The nanobody described here covered a patch of short helices and adjoining loops on a CBS domain-containing protein from Bacteriovoracales. This surface mixes aromatic and aliphatic side chains with charged ones. The structures, and every effect on binding, came from a predictive model and were not measured.

Target sequence: MENMTANMYVISNLTFLAPESTVFDAYERMKRDQIHHIPVVANGEAIGIISDRDLQFVTLAGNSQNIKCKDIMTEAPVIVDTTTPLTDVADLMIGKKVNSVLINNSEGKVVGIFTSTDALKLLATQK

Starting nanobody: QVQLQESGGGLVQAGGSLRLSCAASGNIRLIANRGWYRQAPGKEREFVAAILRGGITLYADSVKGRFTISRDNAKNTVYLQMNSLKPEDTAVYYCASGGGLYWGQGTQVTVSS

Modelled complex:
Amino acid sequence: MENMTANMYVISNLTFLAPESTVFDAYERMKRDQIHHIPVVANGEAIGIISDRDLQFVTLAGNSQNIKCKDIMTEAPVIVDTTTPLTDVADLMIGKKVNSVLINNSEGKVVGIFTSTDALKLLATQK
Amino acid sequence: QVQLQESGGGLVQAGGSLRLSCAASGNIRLIANRGWYRQAPGKEREFVAAILRGGITLYADSVKGRFTISRDNAKNTVYLQMNSLKPEDTAVYYCASGGGLYWGQGTQVTVSS
């Protein structure tokens, strides 16, 4: 585990949304890709994150095509670089009390995500 | 962990007003999107109103124009001002956070004719 870094969670086809994307777009992407969190990205940089729980109020009100991701997202996501050891990422998640962390490359572009579920899956495979 | 506590329910005559409050405590990141649902006897729980992180408000068609949701961030409290109440507004009103992940205990609103 000491040699494992955030680079392990860089994703070549990372699903993300623009801040101007609708909640309907977010809902469709989550359903299609079977994911529960999507970064909100502007100019390659992460500005927030949306969970499937955030969407329920908007979809129940019938406004999913009128409300934008920027209106419901959680701002100030925690970000690490690709070289950060996963043990340090986990410590950061505990200290900041967050369930997800975004991963930037050296150019400041978001290239991945690491979640509490990913941490549990990784631990389970280390038996 | 999030804890939600409703207050302000009661008995009111048709045409009257009530203001419900929902005080929240716990993880602030989980309480930014909050709303109200209601459930009348023998019916399914239905959406009433929500206030989103960005300040945008949402309303069910049945309450639009009569109910107003607002929040006081300093007190972590969301309010539902209910005006021009009708007998069909009679229900237990529940505060919710995270799209229904966390619920309050509910407060009874009864509108008499």

Residues are numbered sequentially along each chain, not by an antibody scheme. All changes were in the nanobody, and the target's residues are identified as such. Each design was made from, and compared with, the parent, meaning the best design up to that point.

## Design 1

Asn33→Ile, Ala96→Ser and Ser97→Gly were predicted to impair binding severely. Asn33 in CDR1 had lain against target Phe57 and hydrogen-bonded to the backbone of target Ile72, a bond isoleucine's side chain cannot make. In CDR3, Ala96 had also rested on that phenylalanine, with Ser97 just reaching it. No reliable complex emerged, and the starting nanobody remained the parent.

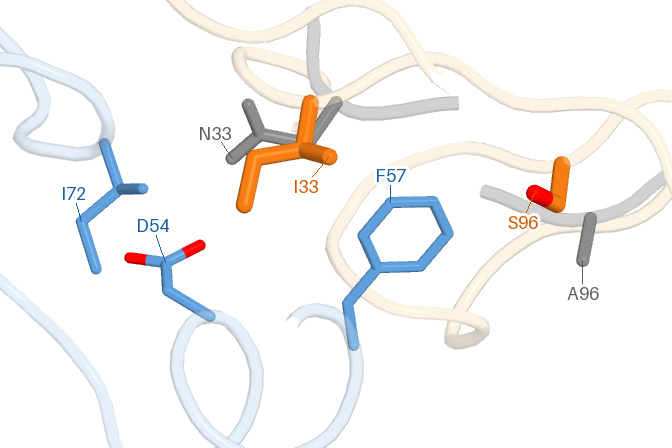
Asn33→Ile and Ala96→Ser near target Asp54, Phe57 and Ile72, with old side chains gray, new ones orange and target residues blue. The close-ups each come from a single predicted structure, whose polar contacts are dashed; the text follows the consensus of the predictions, so the two can differ.

## Design 2

With Ala32→Pro, Gly98→Lys and Leu101→Glu, the nanobody was predicted to bind more tightly. Pro32 brought CDR1 into light contact with target Ile72, Met73 and Thr74. In CDR3, Lys98 approached target Asp54, and Glu101 lay against target Arg53 as leucine had. Complementary charges may have helped, although no new salt bridge appeared at these positions. The nanobody's own Arg53 lost a hydrogen bond to the target Met73 backbone. All three changes were carried forward as the new parent.

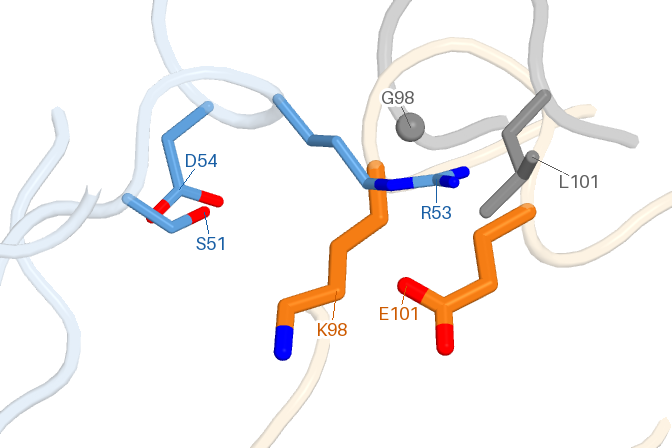
Gly98→Lys and Leu101→Glu beside target Ser51, Arg53 and Asp54.

## Design 3

Arg29→Ile, Leu52→Asp and Leu58→Ile ranked far below the parent. Arg29 in CDR1 had hydrogen-bonded to the backbone of target Glu75 and Ala76. In CDR2, Leu52 had met target Val58, Ile67 and Ile72, while Leu58 covered target Phe57, Val58, Ala61 and Asn63. No placement was dependable, perhaps because aspartate is costly to bury among hydrocarbon side chains.

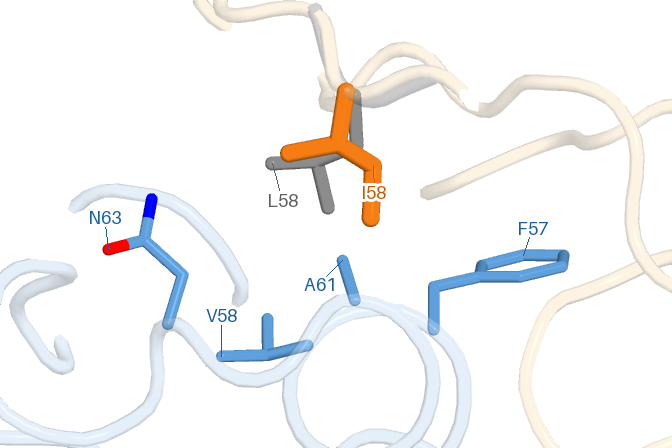
Leu58→Ile, overlaid on the parent's pose, with target Phe57, Val58, Ala61 and Asn63.

## Design 4

The CDR2 changes Ala50→Leu, Arg53→Phe and Ile56→Leu made binding much less likely, by the model. Ala50 had sat against target Phe57, and Ile56 against target Ile67 and Asp71. The nanobody's Arg53 had formed a salt bridge with target Glu75 and a hydrogen bond to the target Lys70 backbone, neither possible for a phenyl ring. Crowding at position 50 may also explain why the pose became uncertain.

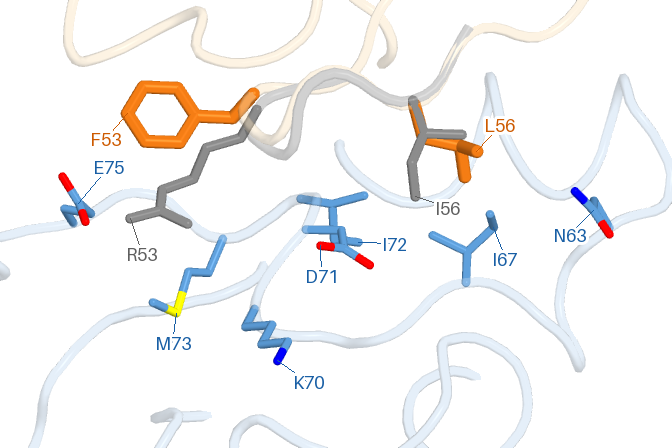
Arg53→Phe and Ile56→Leu, overlaid on the parent's pose, near target Ile67, Lys70, Asp71 and Glu75.

## Design 5

Arg29→Phe, Leu58→Ile and Gly99→Arg were predicted to diminish binding greatly. Phe29 gave up arginine's hydrogen bonds and only brushed target Thr74. Ile58 kept target Ala61 and reached target Ile67, but lost leucine's other partners. In CDR3, a backbone hydrogen bond to target Arg53 gave way to one with target Gln56. The nanobody's Leu52 also left target Val58, suggesting a looser hydrophobic fit.

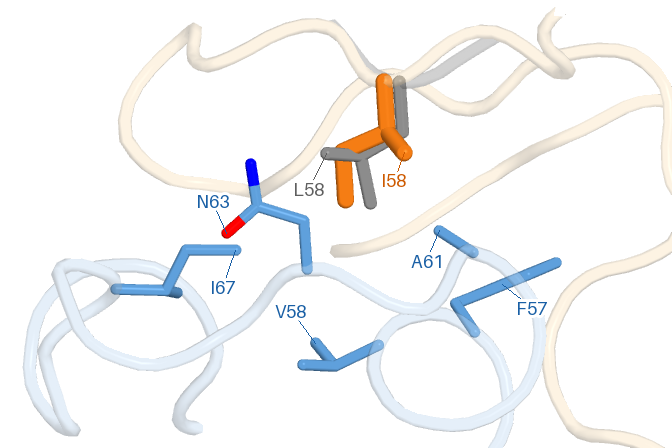
Leu58→Ile among target Phe57, Val58, Ala61, Asn63 and Ile67.

## Design 6

The design with Arg29→Asp, Pro32→Phe and Leu58→Ser was predicted to bind far more weakly. Aspartate could not replace arginine as a hydrogen-bond donor near target Glu75, and phenylalanine added bulk where proline had grazed the target. Serine was probably too small and polar to cover target Val58 and Ala61. The model found no convincing complex.

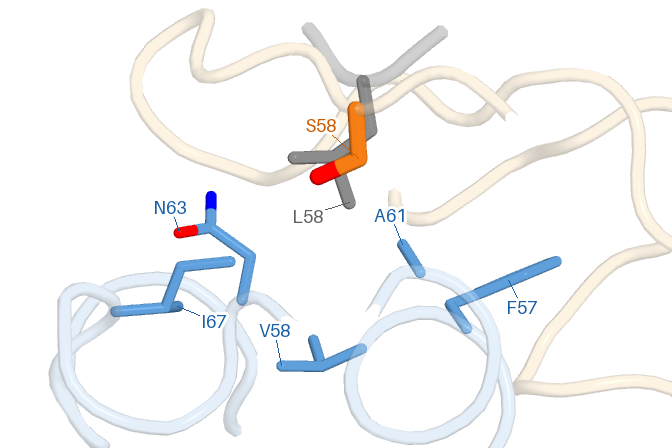
Leu58→Ser with target Phe57, Val58, Ala61 and Asn63.

## Design 7

Asn33→Phe, Gly35→Trp and Arg53→Phe ranked much lower. Positions 33 and 35 in CDR1 had both bordered target Phe57, so two large rings may have left it no room. The side-chain hydrogen bonds from positions 33 and 53 were also no longer possible, and the nanobody could not be placed reliably.

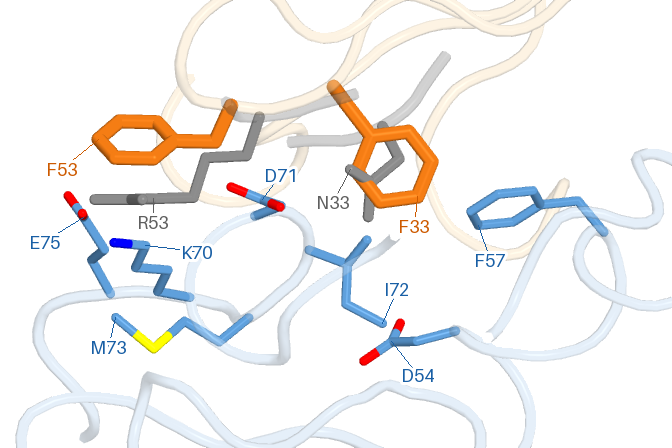
Arg53→Phe and Asn33→Phe near target Phe57, Asp71, Ile72 and Glu75.

## Design 8

Three CDR1 changes, Asn27→Glu, Arg29→Lys and Arg34→Lys, left predicted binding about the same. Position 27 moved from a light touch on target Lys96 to contact with target Lys97, and position 34 still skimmed target Phe57. Lys29 made no lasting contact, so arginine's hydrogen bonds appeared dispensable here. The nanobody's Lys98 settled against target Asp54, while its Leu52 and Arg53 lost some packing. The parent was retained.

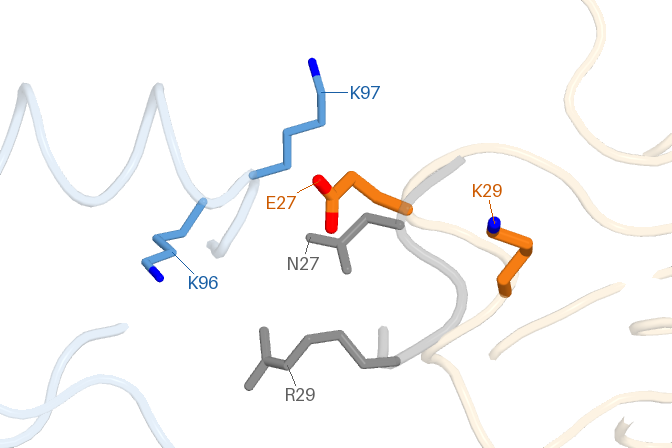
Arg29→Lys and Asn27→Glu near target Lys96 and Lys97, with the parent overlaid on the new pose.

## Design 9

Asn33→Glu, Ala96→Val and Lys98→Gln were predicted to impair binding. Glu33 lost the contact and hydrogen bond with target Ile72 and, like Val96, hardly reached target Phe57. Gln98 lay against that ring and hydrogen-bonded to the target Asp54 backbone. These gains apparently did not offset losses elsewhere: framework Tyr37 left target Phe57, and the nanobody's Leu52 traded target Val58 and Ile72 for the ring.

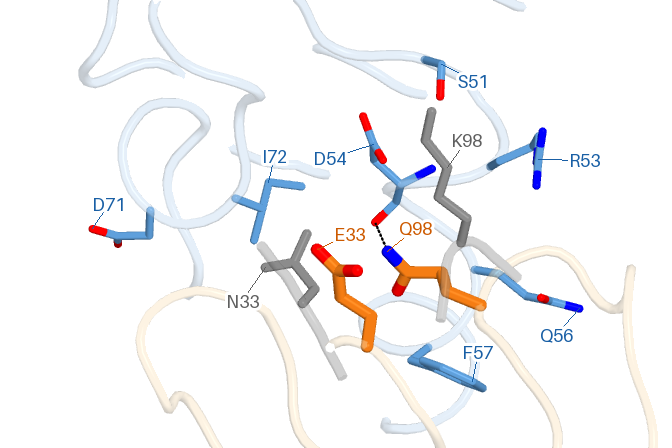
Lys98→Gln and Asn33→Glu near target Asp54, Phe57 and Ile72.

## Design 10

After Ala50→Tyr, Leu58→Ile and Ala96→Gly, the model rated binding far less likely. All three positions had touched target Phe57. Tyrosine may have crowded it, while glycine removed a methyl group and isoleucine moved a branch closer to the backbone. No trustworthy pose was available to separate these effects.

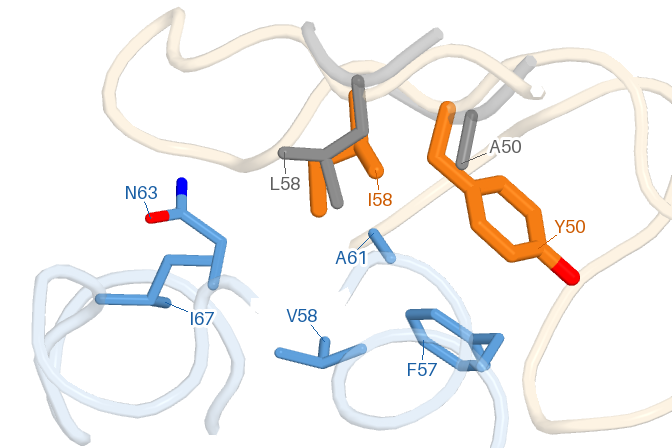
Leu58→Ile and Ala50→Tyr around target Phe57, Val58 and Ala61.

## Design 11

Asn33→Thr, Arg34→Tyr and Arg53→His were predicted to boost binding. Thr33 stayed against target Phe57 and Ile72 without asparagine's hydrogen bond, and Tyr34, like arginine, only grazed the ring. His53 gave up the bonds to target Lys70 and Glu75. It kept the backbone hydrogen bond with target Asp71, lay against that residue and target Ile72, and hydrogen-bonded to the target Met73 backbone.

The nanobody's Pro32 now pressed on target Ile72 and Met73, and its Leu58 reached target Ile67. Its Leu52, Gly54 and Ile56 each lost a contact. A closer fit around target Ile72 may explain the gain, though no single change could be credited. This design became the parent.

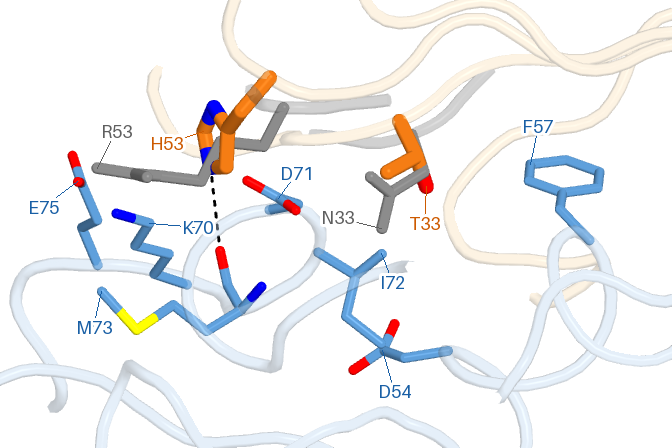
Arg53→His and Asn33→Thr with target Phe57, Asp71, Ile72, Met73 and Glu75.

## Design 12

Leu30→Met, Leu58→Phe and Gly99→Leu sharply diminished predicted binding. Leu30 and Gly99 had made only glancing contacts, with the target's Thr74 loop and Phe57 helix respectively. Leu58 had fitted among target Val58, Ala61, Asn63 and Ile67, where a rigid ring may have been the wrong shape. No credible complex resulted.

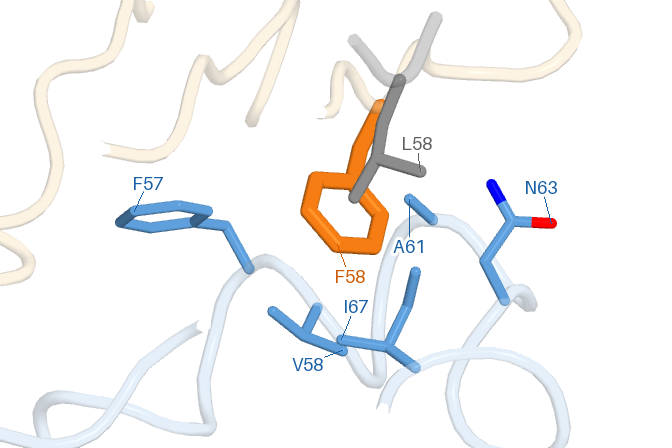
Leu58→Phe among target Val58, Ala61, Asn63 and Ile67.

## Design 13

Pro32→Ala, Gly35→Ser and Ala96→Leu ranked far lower, and the pose was unresolved. Alanine offered less surface than proline to target Ile72 and Met73. The other two changes enlarged residues next to target Phe57, where space was probably limited.

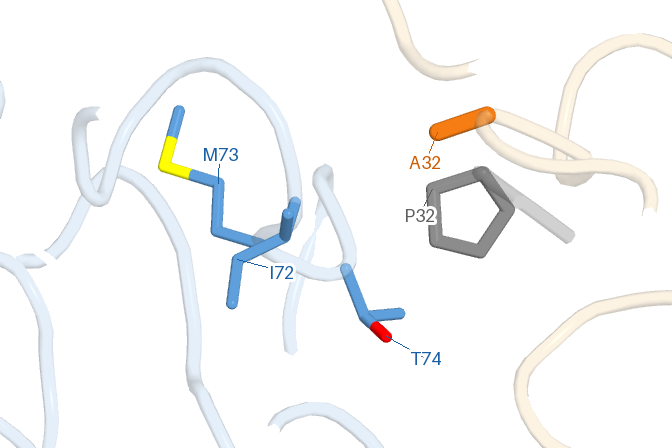
Pro32→Ala beside target Ile72, Met73 and Thr74.

## Design 14

Much weaker binding was predicted for Tyr34→Phe, Leu52→Tyr and Leu58→Tyr. The first change merely removed a hydroxyl from a residue that skimmed target Phe57. The others replaced two leucines that shared target Ile67, so their bulk was the likelier reason that no reliable placement was found.

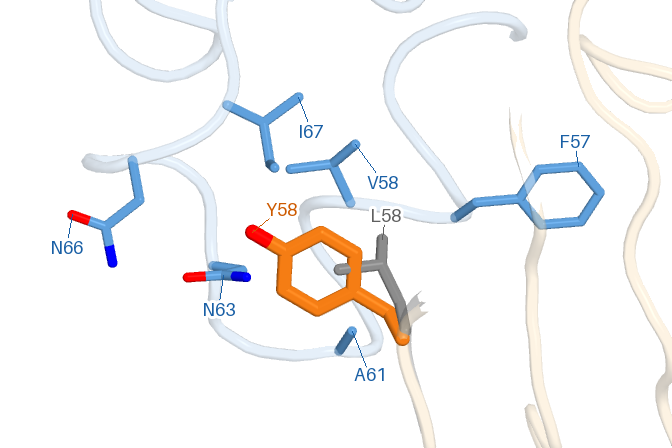
Leu58→Tyr, overlaid on the parent's pose, near target Val58, Ala61, Asn63 and Ile67.

## Design 15

Thr33→Ile, Ile56→Arg and Ser97→Gly were predicted to impair binding greatly. Isoleucine enlarged the side chain lying between target Phe57 and Ile72, and glycine could have loosened CDR3. Arginine might have paired with target Asp71, which Ile56 had touched, but the complex was too uncertain to show this.

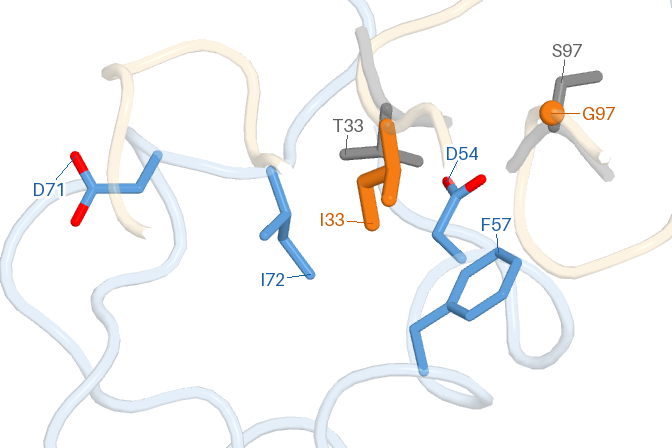
Thr33→Ile and Ser97→Gly near target Asp54, Phe57 and Ile72.

## Design 16

With Pro32→Trp, Thr33→Arg and Gly35→Tyr, binding was far less likely, by the model. Three compact CDR1 residues facing target Phe57, Ile72 and Met73 all became large. Steric crowding plausibly explained the absence of a dependable pose.

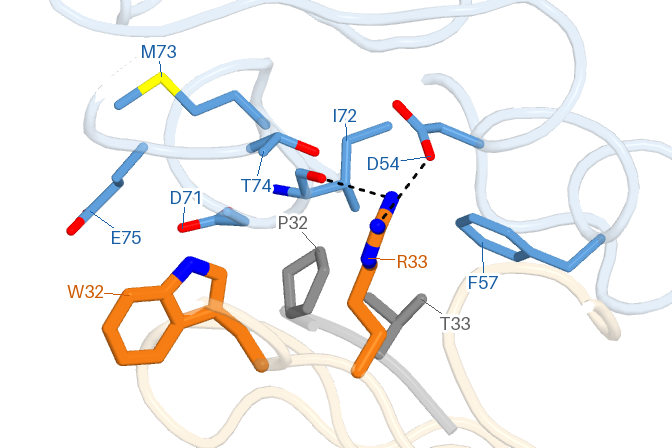
Thr33→Arg and Pro32→Trp near target Phe57, Ile72 and Met73.

## Design 17

Gly35→Asp, Tyr59→Phe and Ser97→Thr fell far below the parent in rank. Gly35 and Ser97 had only brushed target Phe57, and Tyr59 in CDR2 had scarcely reached target Ala61. Such light contacts did not explain why the model could no longer place the nanobody, although a charge beside the ring may have been unfavorable.

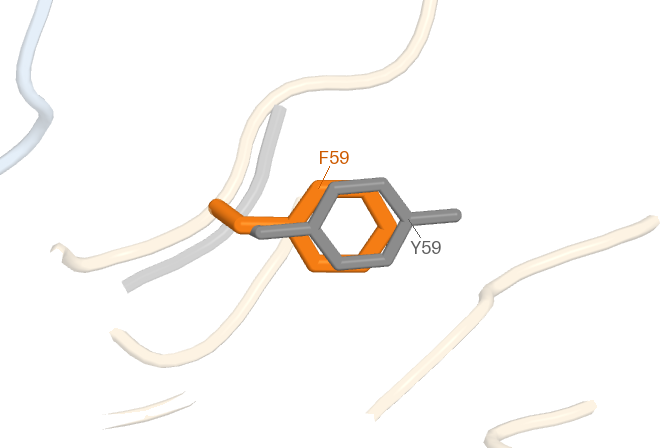
Tyr59→Phe, with no target residue close enough to be drawn.

## Design 18

Pro32→Ala, Thr33→Ser and His53→Arg were predicted to weaken binding. Ala32 kept target Ile72 but lost target Met73, and Ser33 kept target Phe57 but lost target Ile72. The nanobody's Arg53 restored the bonds to target Lys70 and Glu75 while also leaving target Ile72, and its Lys98 lost a salt bridge with target Asp54. The regained polar contacts apparently did not make up for these losses, and the parent stood.

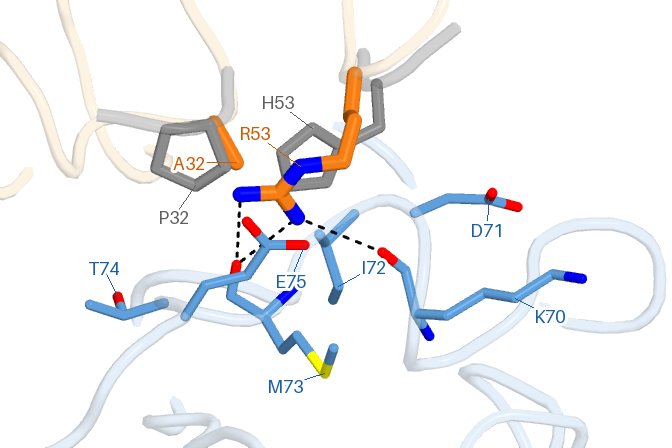
His53→Arg and Pro32→Ala with target Lys70, Asp71, Ile72, Met73 and Glu75.

## The final design

Design 11 was the best overall. It carried Ala32→Pro, Asn33→Thr, Arg34→Tyr, Arg53→His, Gly98→Lys and Leu101→Glu, had a confidently modelled interface, and was predicted to bind much more tightly than the starting nanobody.

Final sequence: QVQLQESGGGLVQAGGSLRLSCAASGNIRLIPTYGWYRQAPGKEREFVAAILHGGITLYADSVKGRFTISRDNAKNTVYLQMNSLKPEDTAVYYCASKGGEYWGQGTQVTVSS

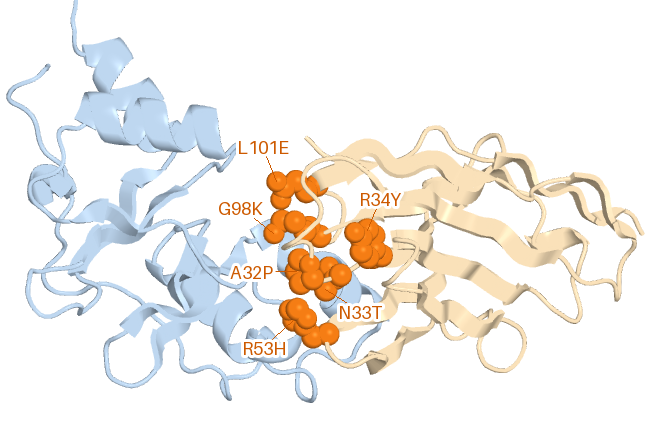
The final complex, with the target pale blue, the nanobody pale orange and side chains that differ from the start as orange spheres.

## What the target wants from a binder

The predictions favored enclosing target Phe57 with the nanobody's framework aromatics, Tyr37 and Phe47, and its compact Thr33, Ala50 and Ala96, with glycine nearby at position 35. They favored aliphatic side chains in CDR2: Leu52 against target Ile67 and Ile72, Leu58 against target Val58, Ala61, Asn63 and Ile67, and Ile56 against target Asp71.

Along the target's Asp71 to Met73 stretch, the preferred combination was proline at nanobody position 32 and histidine at 53, supplying close packing and hydrogen bonds to the target backbone. The nanobody's Lys98 provided a positive partner for target Asp54 and a hydrogen bond to target Thr74. Its Glu101 lay near that same aspartate, so its negative charge was not clearly an asset.

The predictions argued against bulky residues at nanobody positions 32, 33, 35, 50 and 96, charge at 33 or 52, phenylalanine at 53, and every replacement tried for Leu58. Because changes always came in groups, these preferences remain inferences from recurring patterns.